The target is the uncharacterized 20.8 kDa protein in the FGF-VUBI intergenic region of Autographa californica nuclear polyhedrosis virus.

Target sequence: MWTLQQPDLYAYAVHDGAKRTKIAAFDLDGTLISSKTRSKFPKNPDDWQLLPCAHKLKRLYELGYDLVVFTNQAHLGSGKIKASDLLYKLENIKKATGVPISFYVSPNKDEHRKPDTGMWREMAKQFTHIDKEQSFYVGDAAGRINLTTGQKDFSDSDRVFAKNLSLQFYTPEQFIQLDLDL

Starting nanobody (VHH), numbered sequentially: QWQLVESGGGLVQAGGSLRLSCTASGFTISSYNTGWYRQTAGNEREWVAFIYSSGVTAYADSVKGRFTISRDNAKNTVYLQMNSLKPEDTAVYYCATGRGGDGGTFSWGQGTPVTVSS

This is the structural model for those sequences.
Amino acid sequence: MWTLQQPDLYAYAVHDGAKRTKIAAFDLDGTLISSKTRSKFPKNPDDWQLLPCAHKLKRLYELGYDLVVFTNQAHLGSGKIKASDLLYKLENIKKATGVPISFYVSPNKDEHRKPDTGMWREMAKQFTHIDKEQSFYVGDAAGRINLTTGQKDFSDSDRVFAKNLSLQFYTPEQFIQLDLDL
Amino acid sequence: QWQLVESGGGLVQAGGSLRLSCTASGFTISSYNTGWYRQTAGNEREWVAFIYSSGVTAYADSVKGRFTISRDNAKNTVYLQMNSLKPEDTAVYYCATGRGGDGGTFSWGQGTPVTVSS
Repeated sequence: MWTLQQPDLYAYAVHDGAKRTKIAAFDLDGTLISSKTRSKFPKNPDDWQLLPCAHKLKRLYELGYDLVVFTNQAHLGSGKIKASDLLYKLENIKKATGVPISFYVSPNKDEHRKPDTGMWREMAKQFTHIDKEQSFYVGDAAGRINLTTGQKDFSDSDRVFAKNLSLQFYTPEQFIQLDLDL
Repeated sequence: QWQLVESGGGLVQAGGSLRLSCTASGFTISSYNTGWYRQTAGNEREWVAFIYSSGVTAYADSVKGRFTISRDNAKNTVYLQMNSLKPEDTAVYYCATGRGGDGGTFSWGQGTPVTVSS
């Protein structure tokens, strides 16, 4: 069930079971999912597929992490996509991963939008204690340069978000190389 | 403008091998992330293997140790070497290439069918 402070924030917090103390947090687009088409911001709520990081979520959950997604969705705030379509998409993504996931969605350019930390602060209200040293954030917007075109990542908002929270940050490819069974 | 062409599919007996190719035109494949996916009739596409622009690779559990993804930059081609094939590997195999750090857009090929007979 989605609960929220519209229009500034949409949240789905998992309520099942005791809260844990370590957070595995992820960006959505480019990190856990891609579109099936070349559209950077697809309007069709079925236009997504899981990326490799998403296939590690079940193992993280088994290792005692609570799973959280923080996503900037400016097209929701501008009205270019409908809230009902986005929520439907997120529910199906959760179903496809097969694990409990909380979602925090920023539709506007305010303190909730990454790299500002408002979405984390709202998530943190669900917890008595978070062990940030055992927690981490994975994101695609890391300020990298595309060597073919000379273009940078669209932004560095994921890296700066983690820095503002003093969280360990991984790019998706760095995360994939982690040995989760240690 | 971006085009991906898969090739190398076919009919093979269980235990056999095939090498799939995904050749790109209109862009340099090594600057992007590339994945192999497969689909059987009536089912959703399933991720198989992935190679990041950095060269880091990842595999679905069902194919680890049997399949290898690689890239030949001179040929602008990503390969999927499939060994120890099983009947459950029967599917249409698609490659898809997307930008790193750019919100996850992907281009897809037309697919190459693979049939593994028992």

All structures and binding effects described here are computed, not measured.

The first variant, S31Q/R99W, changes binder residues in CDR1 and CDR3 that only graze target N146 and Q151, respectively. Its complex is predicted to be less tight than the starting one. Q31 rests against target T148 and T149, and W99 against S34, Q49 and L51, but the binder shifts. Lost CDR2 packing may outweigh these gains.

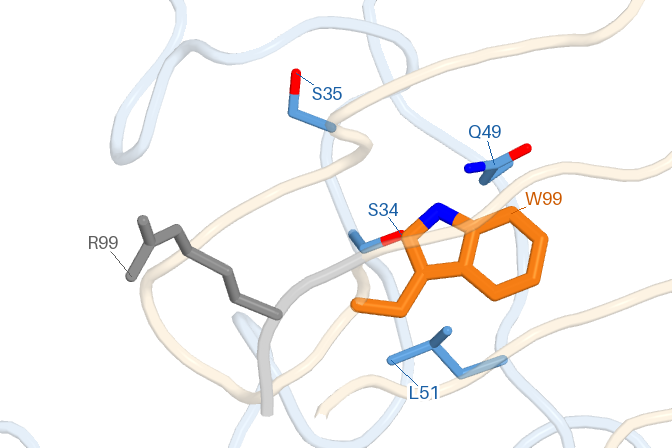
R99W near target S34, Q49 and L51, with the old side chain (gray) overlaid on the new pose, the new side chain orange and the target blue. Dashes in these pictures mark polar contacts in a single prediction; a bond that most other predictions lack is treated as absent in the text.

D102S removes a CDR3 charge lying lightly against target D140 and F154. With this mutation, predicted binding goes down. S102 merely brushes target D29 and F41, and CDR3 loses backbone hydrogen bonds to target S35 and R38, a plausible cause.

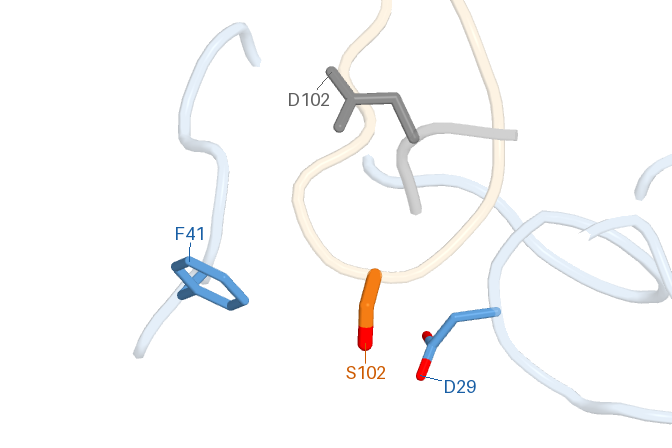
D102S with target D29 and F41.

G104D replaces a CDR3 glycine whose backbone hydrogen-bonds to that of target S35. It weakens modelled binding. D104 hardly reaches target K43, and backbone bonds to target S35, T37 and D140 disappear, suggesting that aspartate unsettles the loop while offering little in return.

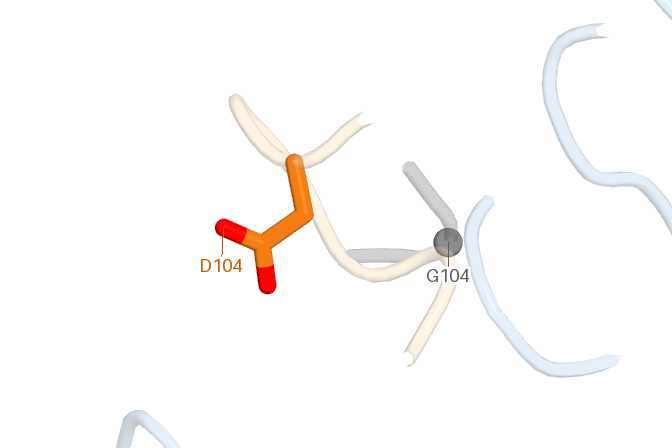
G104D, with no target residue near enough to be drawn.

In G100S/D102S/T105G, the first two CDR3 positions originally skim target D140, while T105 lies against target R38. Once these mutations are introduced, the binder is predicted to be neither tighter nor weaker. S100 and G105 hydrogen-bond to the target backbone at G30 and T37, perhaps offsetting lost packing on Q49 and L51.

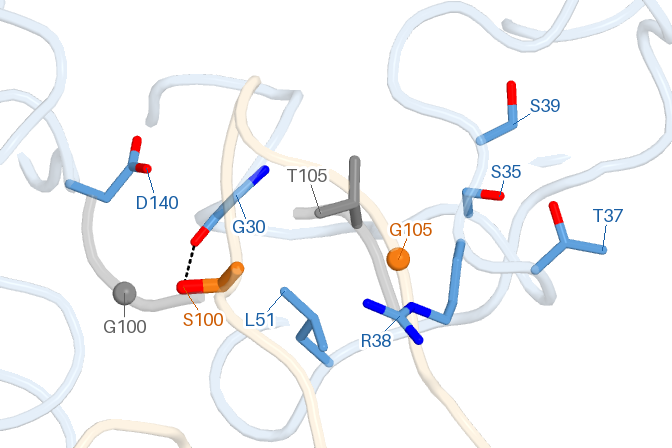
T105G and G100S with target G30, T37 and R38.

S31H/V56M/A58K alters binder S31, near target N146, and two CDR2 residues that cover the target helix at E173, I176 and Q177. The modelled complex is far less tight than the starting one. No reliable pose emerges, so contacts cannot explain the result, though longer side chains may crowd the helix.

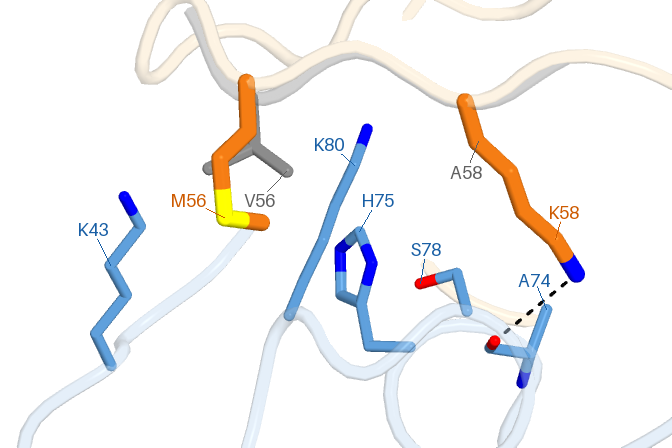
V56M and A58K in an uncertain pose near target K43, H75 and K80.

T105Q/F106Q changes two CDR3 residues: T105 contacts target R38, and F106 covers target S34 and L51 while pairing with the T37 and R38 backbone. If both mutations are made, predicted binding falls. Q105 meets target R38 and K40, and Q106 hydrogen-bonds to S34 and Q49, but lost loop bonds to target S35, R38 and D140 may cost more.

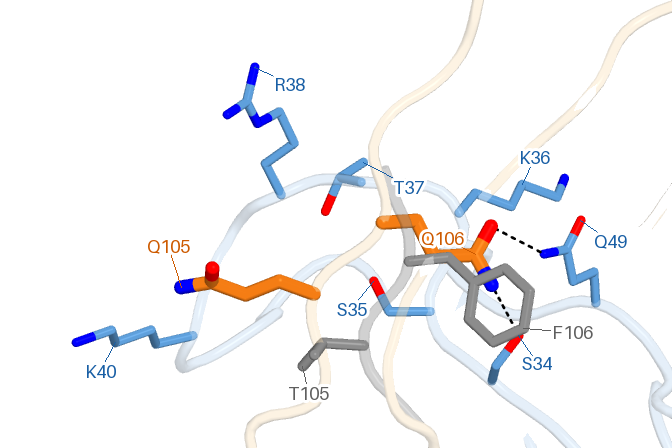
F106Q and T105Q with target S34, R38, K40 and Q49.

V56H/G101K/T105H replaces binder V56, against target E173 and Q177, G101, backbone-bonded to target D140 and F154, and T105, against target R38. It greatly weakens predicted binding. The binder cannot be placed with confidence, and no single mutation can be blamed.

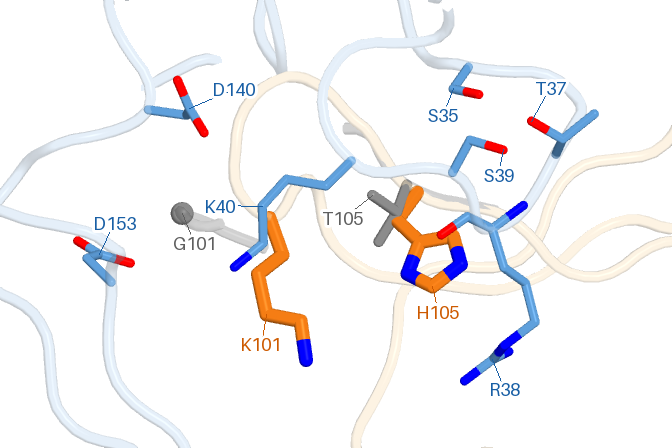
T105H and G101K in an uncertain pose near target R38, D140 and D153.

G100S/D102S changes the two CDR3 residues that skim target D140. With both serines, the binder is expected to be neither tighter nor weaker. S100 makes only light contacts, while S102 settles against target K40 and F154. Since D102S alone is unfavorable, G100S appears to compensate for it.

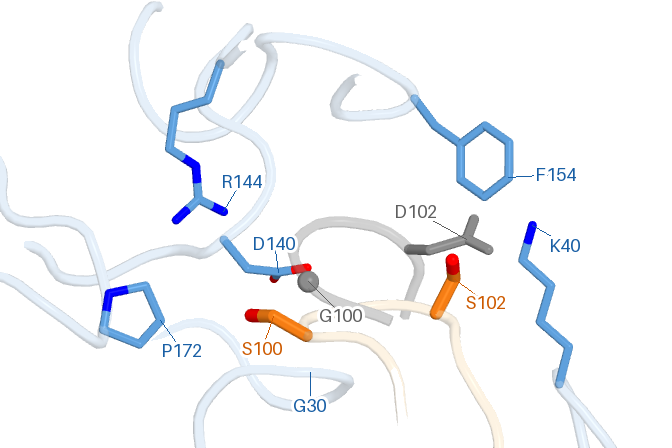
D102S and G100S with target G30, K40, D140 and F154.

G98H/G104L, again made in the starting design, replaces two CDR3 glycines: G98 has no steady contact, and G104 bonds to the backbone of target S35. The complex is predicted to be far tighter, and this variant becomes the best design so far. H98 hydrogen-bonds to and rests on target S34, L104 lies along target R38 and K40, and binder G103 and T105 take over bonding to S35. The side chains probably fill empty space, with leucine suiting the aliphatic stems of arginine and lysine, although neither mutation is tested alone.

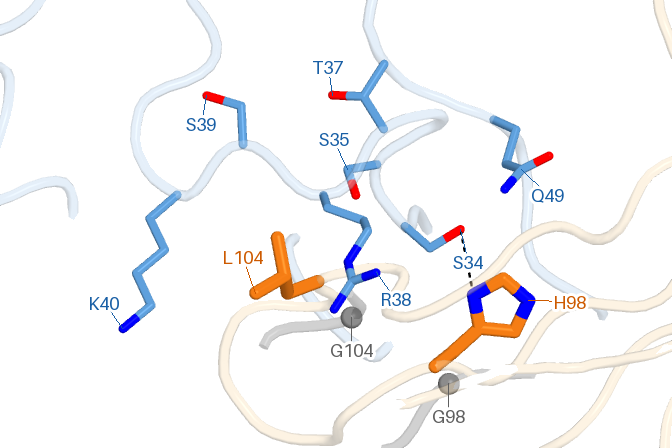
G104L and G98H with target S34, S35, R38 and K40.

On this new background, S31G/G103D/T105G alters binder S31, which contacts target T149 and Q151, and both residues now bonded to target S35. Predicted binding goes down. G31 and G105 make backbone bonds to target N146 and T37, but D103 scarcely engages. The binder shifts, and lost CDR2 packing on target L51, P52 and P172 may account for the decline.

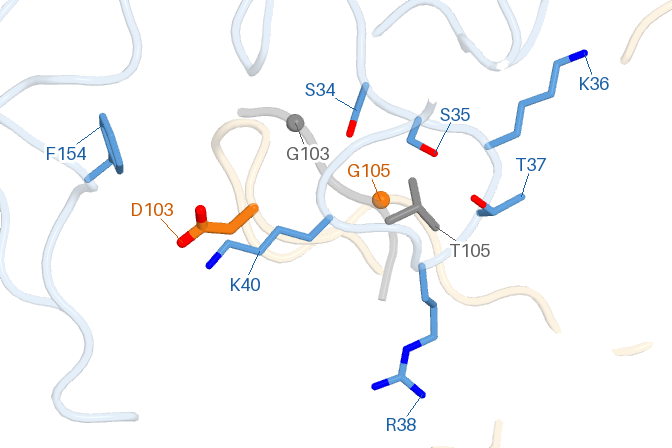
T105G and G103D with target S35, T37, K40 and F154.

F106S removes the ring from a binder residue that now holds target R38 only through its backbone. It leaves modelled binding about unchanged. S106 hydrogen-bonds to target S35 and pairs with the T37 and R38 backbone, suggesting that the ring is dispensable here.

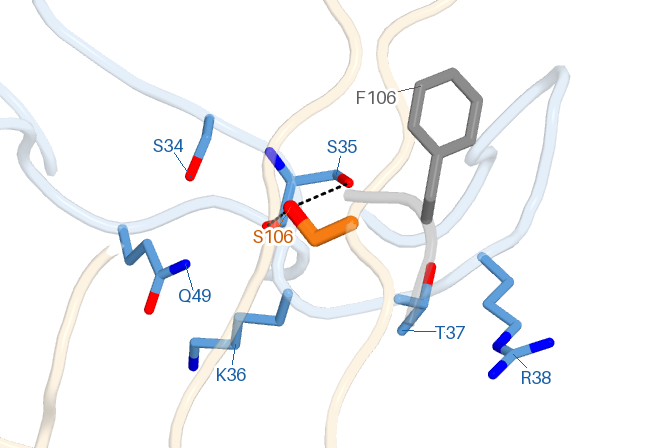
F106S with target S35, T37 and R38.

R99Q/G101K/T105Y changes binder R99, which has no steady partner, and G101 and T105, bonded to target D140 and S35, respectively. Once these are introduced, the binder is predicted to be much weaker. K101 reaches target R144 and Y105 spreads over T37 to K40, but the pose shifts, and binder H98 and L104 lose some packing. Binder D102 gains a salt bridge to target R144 yet approaches D140 and D153, which may repel it.

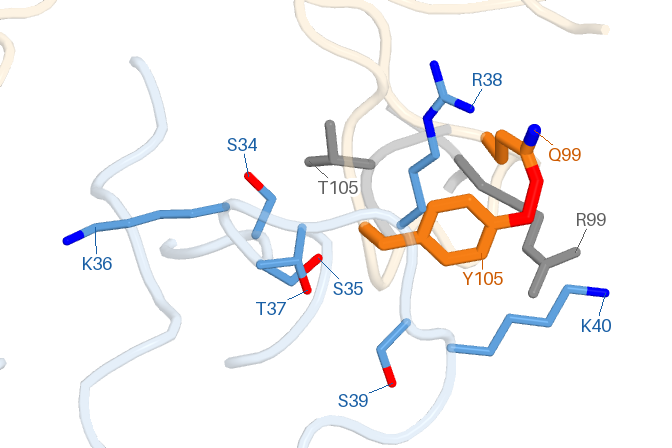
T105Y and R99Q with the target loop from S34 to K40.

F50R/H98N/F106N replaces the CDR2 ring covering target L51 and P52, along with the CDR3 residues bonded to target S34 and R38. The computed complex is far less tight than that of the best design so far. It has no dependable pose; placing a charge on a hydrophobic patch is one possible cause.

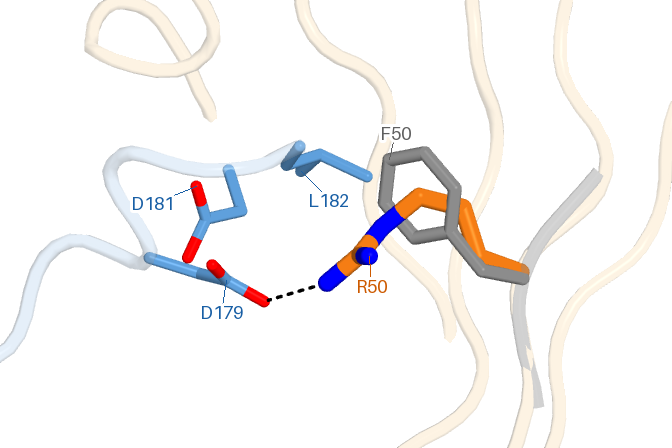
F50R in an uncertain pose near target D179, D181 and L182.

G101M/F106Y enlarges two binder residues whose backbones bond to target D140 and R38. With these mutations, predicted binding stays put. M101 keeps its bond and nestles against target A141, D153 and F154, while Y106 leans on R38. Both sites seem to have room, but filling it brings no net gain.

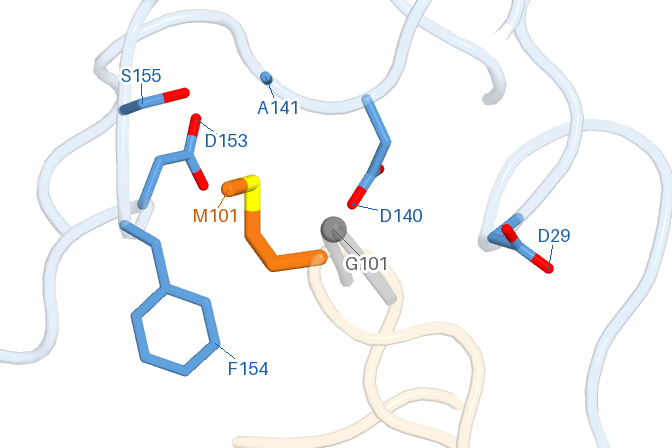
G101M with target D140, A141, D153 and F154.

S30N/V56S/F106T changes one residue in each CDR: S30 grazes target N146 and T149, V56 covers target E173 and Q177, and F106 bonds to target R38. It slightly strengthens predicted binding and is carried forward. The N30 backbone bonds to target N146, while S56 retains only Q177. T106 hydrogen-bonds to target S34, S35, T37 and Q49, so a small hydroxyl side chain plausibly suits this polar site, though its contribution is not isolated.

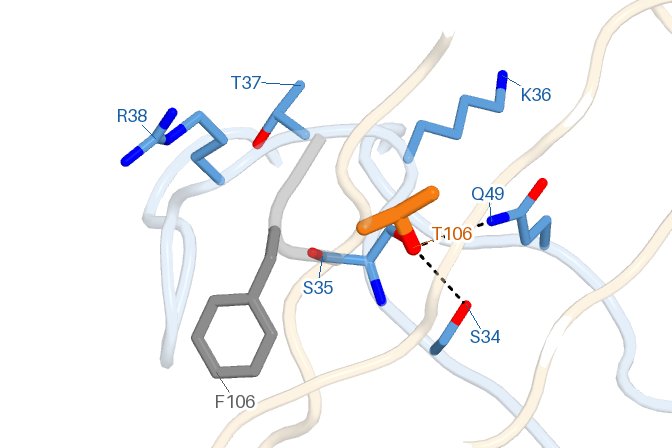
F106T with target S34, S35, T37 and Q49.

S107Q lengthens a CDR3 residue that just reaches target R38. The resulting binder is expected to be neither tighter nor weaker. Q107 hydrogen-bonds to and lies against R38, but packing on target Q151 and F154 is lost elsewhere, possibly cancelling the gain.

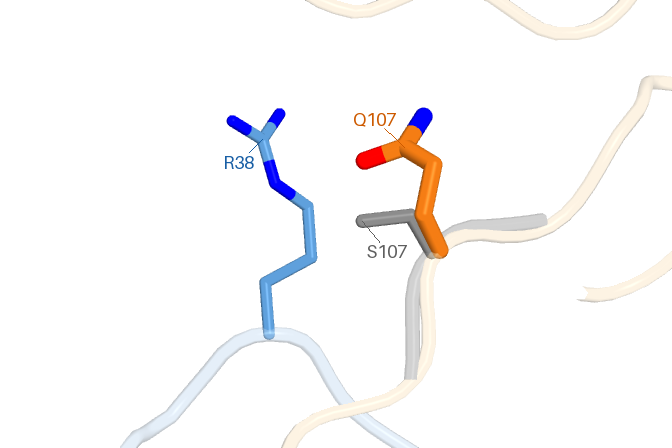
S107Q with target R38.

S56V restores the original CDR2 valine where serine contacts only target Q177. The complex is predicted to be slightly tighter, making this the best design so far. V56 again spans target E173 and Q177, and its branched side chain probably fits the helix better. The earlier gain therefore seems to come from S30N, F106T or both.

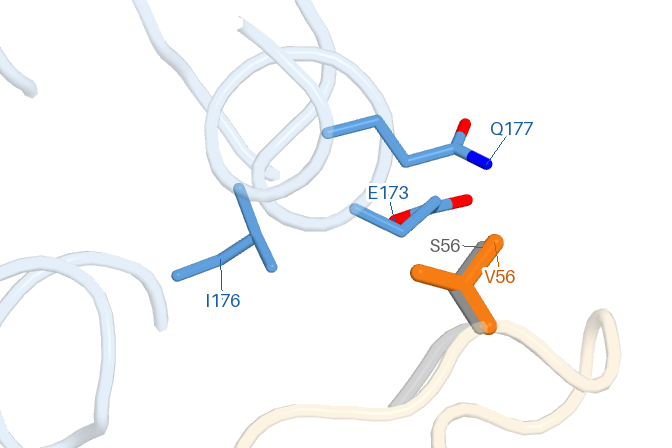
S56V with target E173, I176 and Q177.

G103D adds a charge at a CDR3 position that now lacks any steady contact. If it is made, modelled binding stays about the same. D103 rests against target K40 without forming a salt bridge, and lost contacts with target T149, Q151 and I176 may balance this.

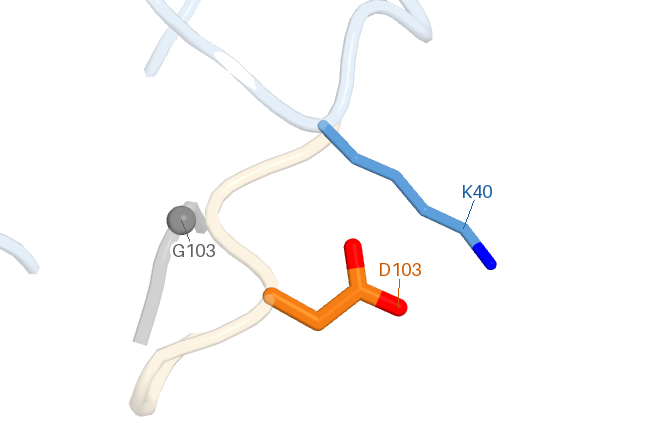
G103D with target K40.

S31I/Y52N replaces the CDR1 serine hydrogen-bonded to target T149 and the CDR2 tyrosine covering target P172, E173 and I176. It greatly weakens predicted binding. No trustworthy pose remains, so loss of the hydrogen bond, the aromatic packing or both could be responsible.

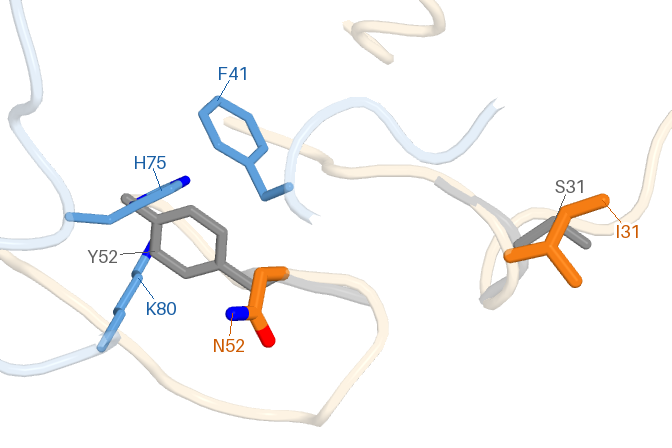
Y52N and S31I in an uncertain pose near target F41, H75 and K80.

The best design overall carries S30N/G98H/G104L/F106T and is predicted to bind far more tightly than the start, with a confidently modelled interface.

Final sequence: QWQLVESGGGLVQAGGSLRLSCTASGFTINSYNTGWYRQTAGNEREWVAFIYSSGVTAYADSVKGRFTISRDNAKNTVYLQMNSLKPEDTAVYYCATHRGGDGLTTSWGQGTPVTVSS

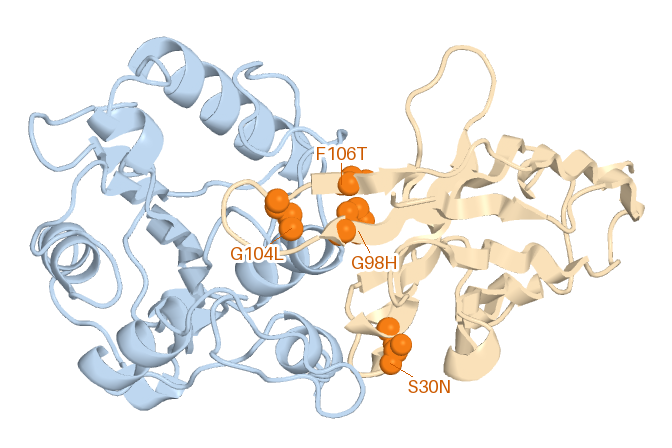
The final complex, with the target pale blue, the binder pale orange and the side chains that differ from the start as orange spheres.

The predictions favor a binder whose CDR3 follows the target loop from S34 to K40. The largest gain comes from histidine at binder position 98 together with leucine at 104. In the final design, H98 hydrogen-bonds to target S34 and contacts L51, while L104 has moved against target G30 and S34. Threonine at 106 supplies a network of hydrogen bonds, although serine and aromatic residues are also tolerated.

On the target helices, the predictions favor aromatic and compact hydrophobic side chains: binder W47 and F50 over target L51, P52 and H55, and binder Y52, V56 and A58 over target P172, E173, I176 and Q177. Polar CDR1 residues N30, S31 and Y32 complete the interface at target N146, T149 and Q151.

They disfavor aspartate at binder position 104 and D102S on its own. Judging only from combined mutations, they also disfavor polar replacements for binder F50 or Y52, longer side chains at 56 and 58, and lysine at 101 paired with a bulky residue at 105. New contacts tend to bring no predicted benefit when they shift the binder and loosen its CDR2 packing.